# Substitutions in a nanobody designed against an Actinomycetes anti-sigma factor

Target, an anti-sigma factor from Actinomycetes bacterium (possibly a single domain): MKTSTSASVDLALPLRKEYAQVLRLAVAGIASRLDFNWEQIEDIKLASEEAFLLVMQKKMDKNIHFNFLLRPDRIAVNVVNAHLGSFNMQSYEQKYSFFILTGLMDKVDVVPRNESYFDLKFVKKLY

Starting nanobody, numbered sequentially: QVQLVESGGGSVQAGGSLRLSCAASGSTSSISYMGWFRQAPGKEREGVAALITSSGRAYYANSVKGRFTVSLDNAKNTVYLQMNSLKPEDTALYYCAARVYYEDSDGYYEAYSYWGQGTQVTVSA

Predicted starting complex, target first:
Amino acid sequence: MKTSTSASVDLALPLRKEYAQVLRLAVAGIASRLDFNWEQIEDIKLASEEAFLLVMQKKMDKNIHFNFLLRPDRIAVNVVNAHLGSFNMQSYEQKYSFFILTGLMDKVDVVPRNESYFDLKFVKKLY
Amino acid sequence: QVQLVESGGGSVQAGGSLRLSCAASGSTSSISYMGWFRQAPGKEREGVAALITSSGRAYYANSVKGRFTVSLDNAKNTVYLQMNSLKPEDTALYYCAARVYYEDSDGYYEAYSYWGQGTQVTVSA
């Protein structure tokens, strides 16, 4: 019988610098529910923080909503319904952010809801 | 402010090697990532390799894995790109880039990227 480690955690934070530190602590606690090593936990923290900063620097939202999906072999980090404006990969800042995220996480998806709002989805596998 | 100066570009034949250098100066203690991007004529600038400065961990674009190595000399604030087994497709202007996170005057945390002027790499068949 498989012991369940599946869980869903929602975290809503003000988009202010002090809450990036709160995010890092929360991610460390959430990800440690799985057998990630130190480097993998650091990657998840850094990717989550990059997403936080990407949304915060748009200065359109006052809060950010993270959803963490825990499965026995992976964590999925989702930024729900973020205002990113006219998101495109032509901006060098967005190219750098995306390159960072794809270096840290095993899968990165940017899913539009409309022309201004997006879901950002990142997966880290235990492997 | 961070200033980045690339060097080491040049022309080589396919199968050859080059080593690029990028010296960072200014407010370098805030740099979280250092890496390399490239832009070929008529194409969009793309990430090549990057390094997390705090841990030294590196990651690469799929097209260069196994051929390129990024490294950092912390004492000199200099990042290197060792490029081996070069192909004509690697011909591009190579840019050093640094990712910095800082607090603005309103207490908001922002990410900013600094870019060098680029150094040309040309690989002939």

All structures and binding changes were computed predictions, not laboratory measurements.

## Variant 1

With serine in place of Ala111 in the binder's CDR3, predicted binding was improved. The backbone hydrogen bond to target Gln57 remained, and the new hydroxyl allowed a second, a plausible source of the gain. This variant became the parent sequence.

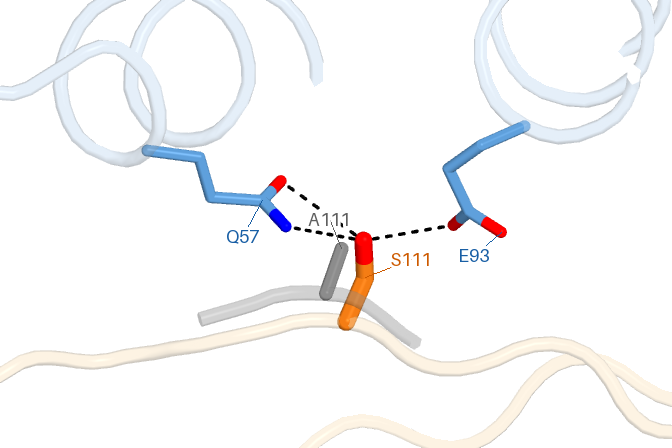
Serine in place of Ala111 near target Gln57 and Glu93, with the old side chain gray, the new one orange and target residues blue. The close-ups each come from a single predicted structure, whose polar contacts are dashed; the description keeps to bonds found in a majority of the models.

## Variant 2

Threonine in place of Ala98, with asparagine in place of both Arg99 and Tyr108, had a strongly negative predicted effect. Arg99 had formed salt bridges with target Glu50 and Glu93 and a hydrogen bond to Ser97; the short, neutral asparagine only rested against Tyr96. Binder residue 108 also lost its packing, while residue 98 stayed peripheral. The missing salt bridges probably mattered, but the substitutions were not separated. The parent sequence was kept.

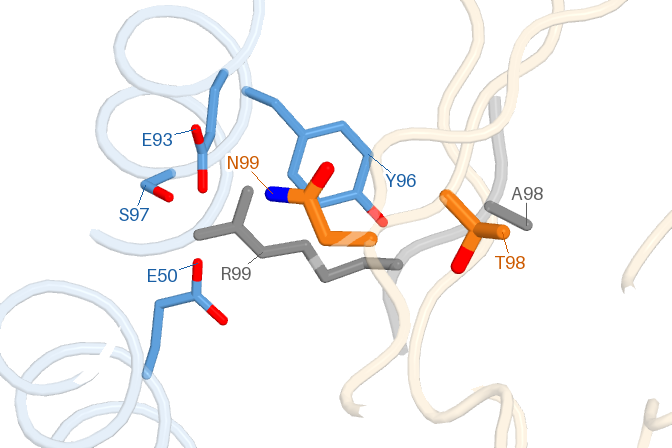
Asparagine in place of Arg99 and threonine in place of Ala98, with target Glu50, Glu93, Tyr96 and Ser97.

## Variant 3

The modelled interface improved with arginine in place of Ser32 (CDR1), leucine in place of Tyr109 and serine in place of Tyr112 (both CDR3). The long arginine reached target Leu46, where serine had made no stable contact. Leu109 retained target Leu53 and exchanged Lys17 and Met56 for Glu49, while binder residue 112 remained marginal. All three were carried forward, their individual contributions unresolved.

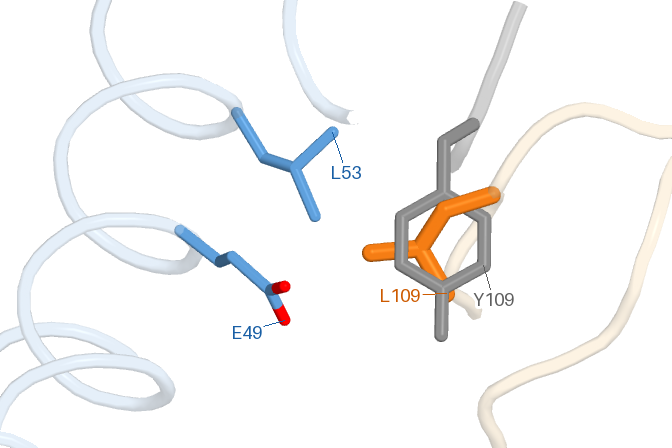
Leucine in place of Tyr109, with target Glu49 and Leu53.

## Variant 4

Phenylalanine in place of Arg32, tryptophan in place of Gly35 and tyrosine in place of Ser113 greatly reduced predicted binding. No reliable pose emerged, so the new contacts could not be read. Binder Gly35 and Ser113 had both lain beside target Tyr96, where large rings may not have fitted. The variant was discarded.

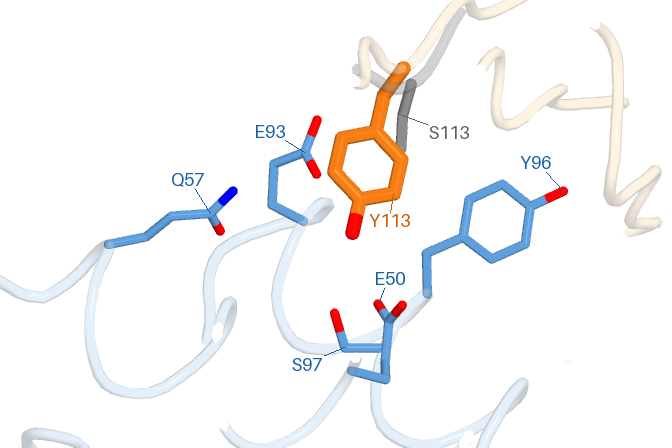
Tyrosine in place of Ser113, overlaid on the earlier pose, with target Glu50, Gln57, Glu93, Tyr96 and Ser97.

## Variant 5

A variant with serine in place of Arg32, tyrosine in place of Leu109 and alanine in place of Ser111 was predicted to bind more weakly. These reversions removed the contact with target Leu46 and returned binder residue 109 to target Lys17 and Met56. Binder Tyr33 also lost its backbone hydrogen bond to target Tyr96. The result supported the earlier substitutions as a group, and the parent sequence stood.

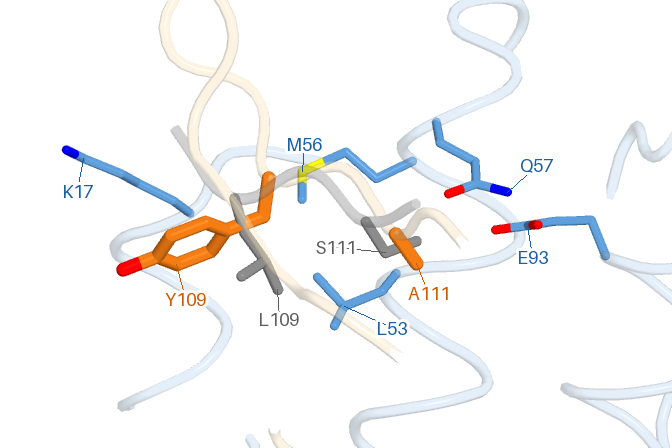
Tyrosine in place of Leu109 and alanine in place of Ser111, with target Lys17, Leu53, Met56, Gln57 and Glu93.

## Variant 6

The predicted effect of tyrosine in place of Glu103 (CDR3) was negative. The ring lay against target Lys17, whereas the glutamate had lacked a stable partner, so the contacts did not explain the decline. The parent sequence was retained.

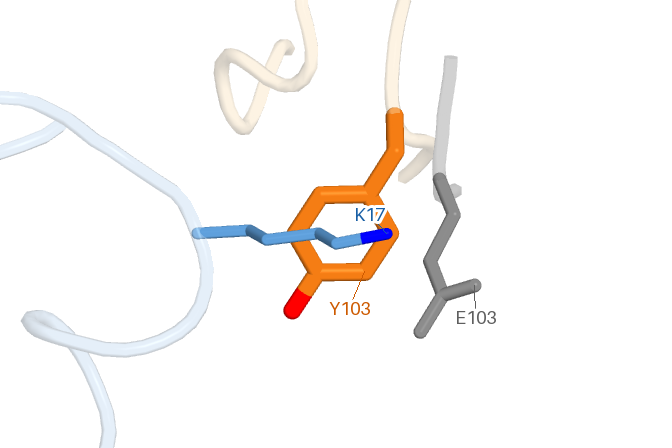
Tyrosine in place of Glu103, with target Lys17.

## Variant 7

With arginine in place of Ser55, lysine in place of Ala97 and threonine in place of Tyr101, the modelled interface deteriorated sharply. Arg55 and Lys97 formed salt bridges with target Asp43 and Glu93, respectively, but Thr101 lost the tyrosine's contacts with target Glu50 and Leu53. The pose shifted, and binder Phe37 and Tyr59 left target Phe99. The added charge pairs apparently could not offset these losses, and the variant was dropped.

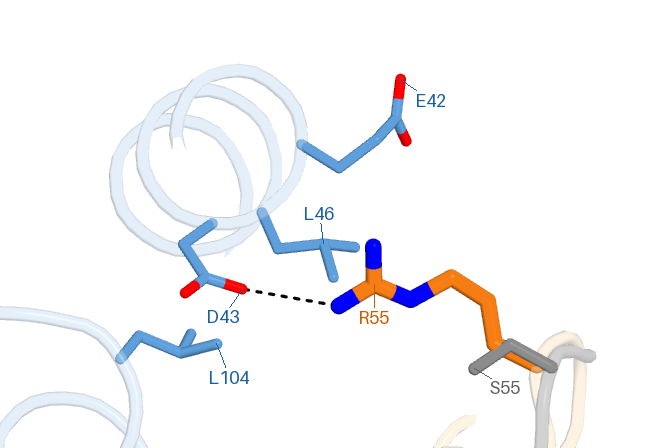
Arginine in place of Ser55, with target Glu42, Asp43, Leu46 and Leu104.

## Variant 8

Predicted binding fell steeply with isoleucine in place of Arg32, valine in place of Ser55 and leucine in place of Tyr101. Ile32 no longer reached target Leu46, Val55 merely grazed target Trp38, and Leu101 could not hydrogen-bond to target Glu50. The aliphatic side chains thus removed contacts and added little packing. None was kept.

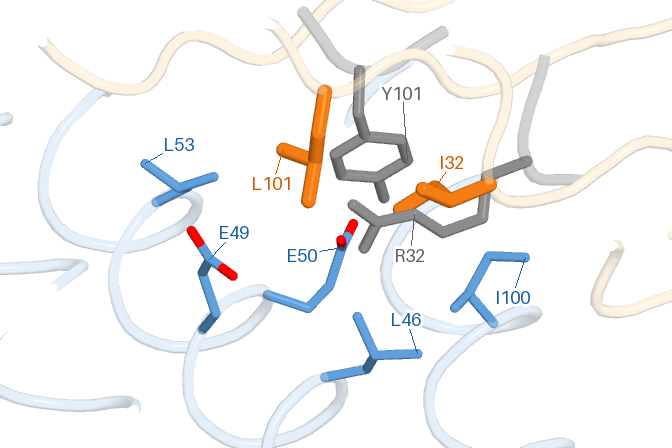
Leucine in place of Tyr101 and isoleucine in place of Arg32, with target Leu46, Glu49, Glu50, Leu53 and Ile100.

## Variant 9

Methionine in place of both Tyr33 and Ser111, with asparagine in place of Tyr59, gave a variant predicted to bind much more weakly. Met33 lost the backbone hydrogen bond to target Tyr96. Asn59 gained hydrogen bonds to target Phe99 and Thr102 but left Ile100, and Met111 met target Leu53 and Gln57. Removing two rings from the hydrophobic surface around target Ile100 may have outweighed these gains. The parent sequence stood.

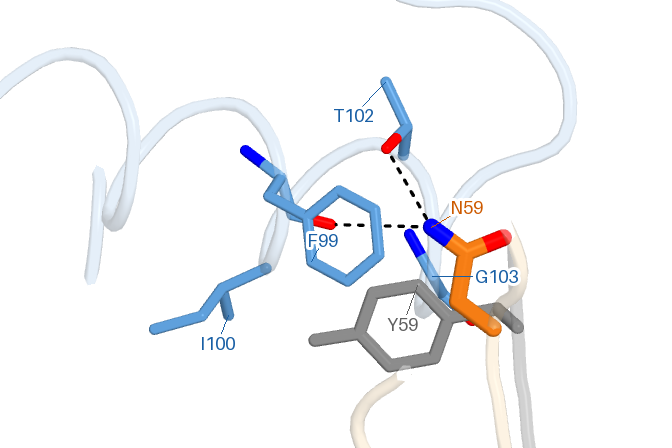
Asparagine in place of Tyr59, with target Phe99, Ile100, Thr102 and Gly103.

## Variant 10

The predicted effect was strongly negative for asparagine in place of Arg57, serine in place of Asp106 and phenylalanine in place of Tyr108. In CDR2, Arg57's salt bridges with target Glu39 and Asp43 gave way to a hydrogen bond with Glu39, suggesting that this acidic patch favored a cation. Phe108 kept target Lys17 but lost Glu18, and binder residue 106 remained unengaged. The variant was set aside.

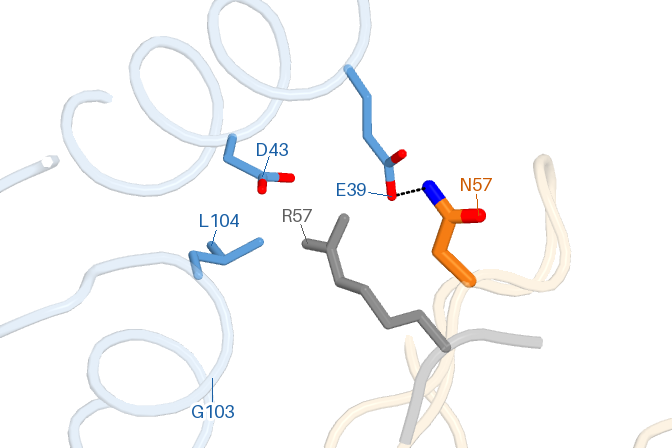
Asparagine in place of Arg57, with target Glu39, Asp43, Gly103 and Leu104.

## Variant 11

Alanine in place of Gly35 (CDR1) left predicted binding essentially unchanged. The methyl group fitted against target Tyr96, while binder Arg57 lost its salt bridge with target Glu39. The parent sequence kept glycine.

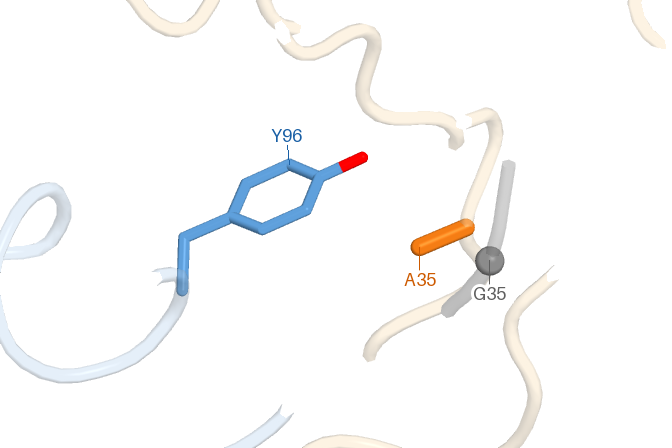
Alanine in place of Gly35, with target Tyr96.

## Variant 12

With phenylalanine in place of Tyr33 (CDR1), predicted binding was reduced. Both the backbone hydrogen bond to target Tyr96 and the packing against Ile100 persisted. The hydroxyl therefore seemed to matter, although the contacts did not show why. Tyrosine was retained.

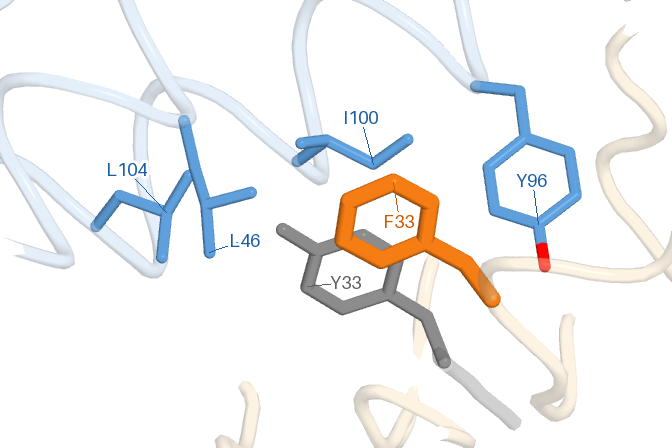
Phenylalanine in place of Tyr33, with target Leu46, Tyr96, Ile100 and Leu104.

## Variant 13

The modelled interface deteriorated with asparagine in place of Ser113 (CDR3). Asparagine still touched target Tyr96 but lost both hydrogen bonds to Glu93, and binder Arg99 lost its salt bridge with the same glutamate. The larger amide probably disturbed this polar network, and serine was kept.

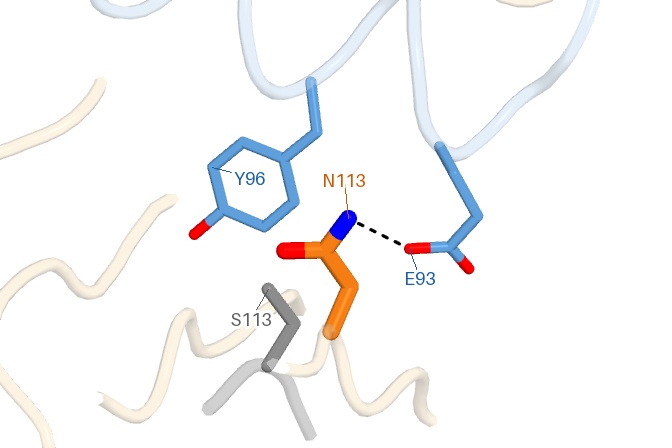
Asparagine in place of Ser113, with target Glu93 and Tyr96.

## Variant 14

Phenylalanine in place of Asp106 (CDR3) had a positive predicted effect. The aspartate had been unengaged and the ring only brushed target Gln21, so the benefit was probably indirect. Elsewhere, binder Tyr33 gained packing against target Tyr96 and Leu104, and binder Arg57 bonded to the backbone of target Gly103, although some other contacts lapsed. This variant became the parent sequence.

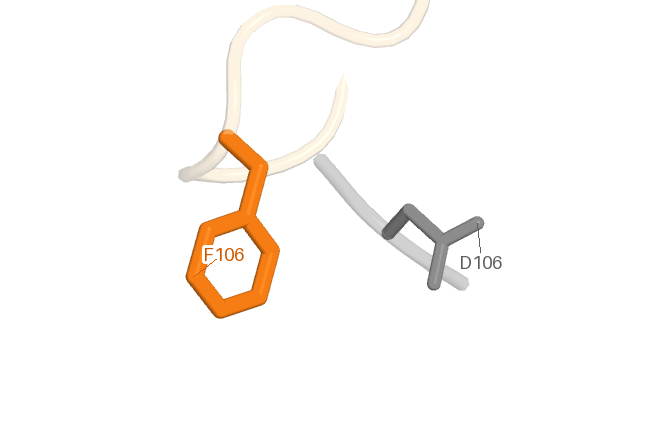
Phenylalanine in place of Asp106, with no target residue near enough to be drawn.

## Variant 15

Lysine in place of Arg32, proline in place of Arg99 and aspartate in place of Glu110 markedly reduced predicted binding. Of Arg99's extensive network, proline retained only packing against target Tyr96, and the pose shifted. Lys32 preserved a salt bridge with target Glu49 but lost Leu46, while Asp110 paired with target Lys59 instead of Lys17. As in variant 2, losing Arg99 was a likely but unisolated cause. The parent sequence was kept.

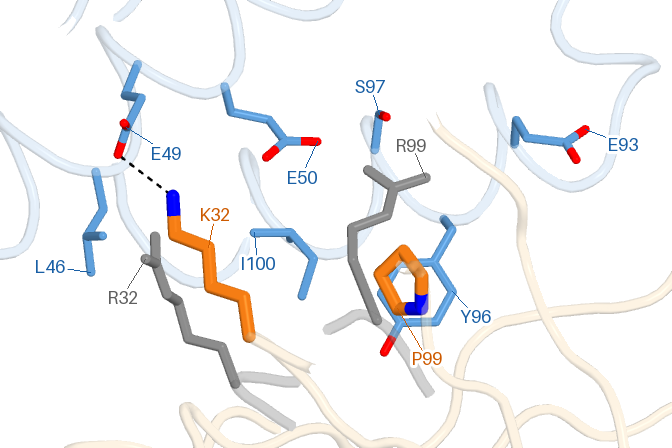
Proline in place of Arg99 and lysine in place of Arg32, with target Leu46, Glu49, Glu50, Glu93 and Tyr96.

## Variant 16

A variant with threonine in place of Ser55, glycine in place of Tyr101 and tyrosine in place of Glu103 was predicted to bind more tightly. Thr55 settled against target Trp38, Glu39 and Glu42. Gly101 gave up target Glu50 and Leu53, although binder Tyr33 now reached Glu50. Tyr103 traded a salt bridge with target Arg24 for packing across Ala20, Gln21, Arg24 and Glu49, with hydrogen bonds to Glu49 and the Ala20 backbone. Given variant 6, this tyrosine appeared to depend on context, perhaps on room or flexibility from Gly101. All three substitutions were carried forward.

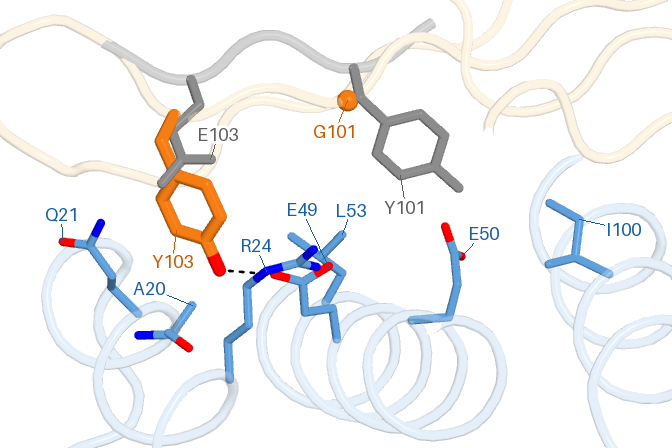
Tyrosine in place of Glu103 and glycine in place of Tyr101, with target Ala20, Gln21, Arg24, Glu49, Glu50 and Leu53.

## Variant 17

Predicted binding was reduced by glycine in place of Ser54, methionine in place of Ala98 and tyrosine in place of Leu109. Gly54 lost the hydrogen bond to target Glu42, Met98 lost a backbone hydrogen bond to target Tyr96, and Tyr109 no longer contacted target Glu49. Any of these could have contributed, and the variant was not adopted.

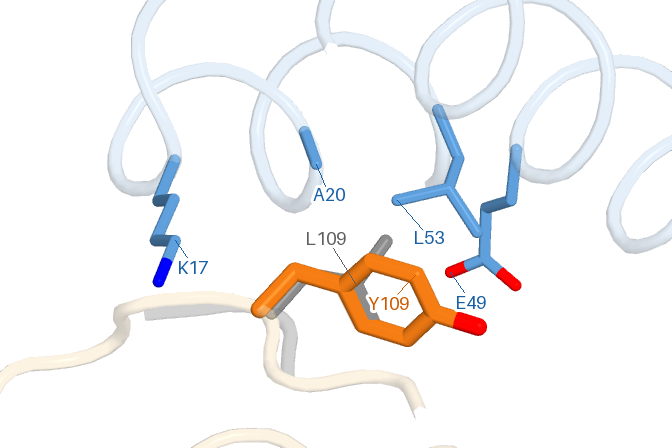
Tyrosine in place of Leu109, with target Lys17, Ala20, Glu49 and Leu53.

## Final design and target preferences

Variant 16 was the best overall, with a confidently modelled interface and predicted binding greatly improved over the start.

Final sequence: QVQLVESGGGSVQAGGSLRLSCAASGSTSSIRYMGWFRQAPGKEREGVAALITSTGRAYYANSVKGRFTVSLDNAKNTVYLQMNSLKPEDTALYYCAARVGYYDSFGYLESSSYWGQGTQVTVSA

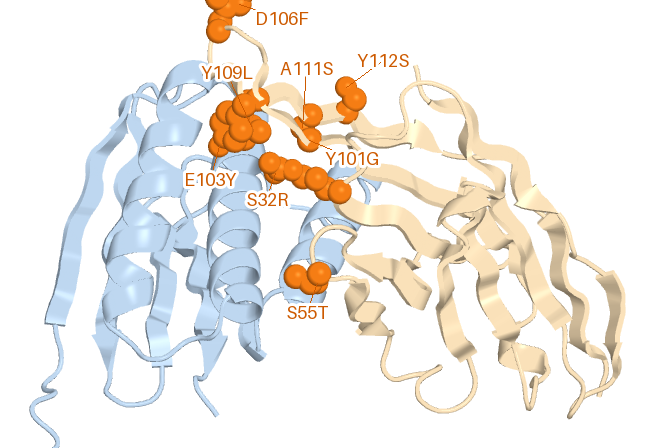
The final complex, with the target pale blue, the binder pale orange and side chains that differ from the start as orange spheres.

The predictions favored aromatic coverage of the helical surface bearing target Tyr92, Tyr96, Phe99 and Ile100, supplied by binder Tyr33, Phe37, Tyr59 and Trp115. They also favored long cationic side chains at the acidic sites: binder Arg99 at target Glu50 and Glu93, Arg57 at target Asp43, and Arg32 at target Glu49. Small hydroxyl residues suited binder positions 54 and 55, near target Glu42, and 113, at target Glu93.

In CDR3, the models further favored Ser111, Leu109 against target Leu53, the peripheral Phe106, and Tyr103 when accompanied by Gly101 and Thr55. They disfavored removing the Tyr33 hydroxyl or enlarging Ser113 and, on evidence from combined substitutions, replacing the three arginines or crowding target Tyr96 with bulky residues. Extra contacts alone did not ensure better predicted binding, particularly when the pose shifted.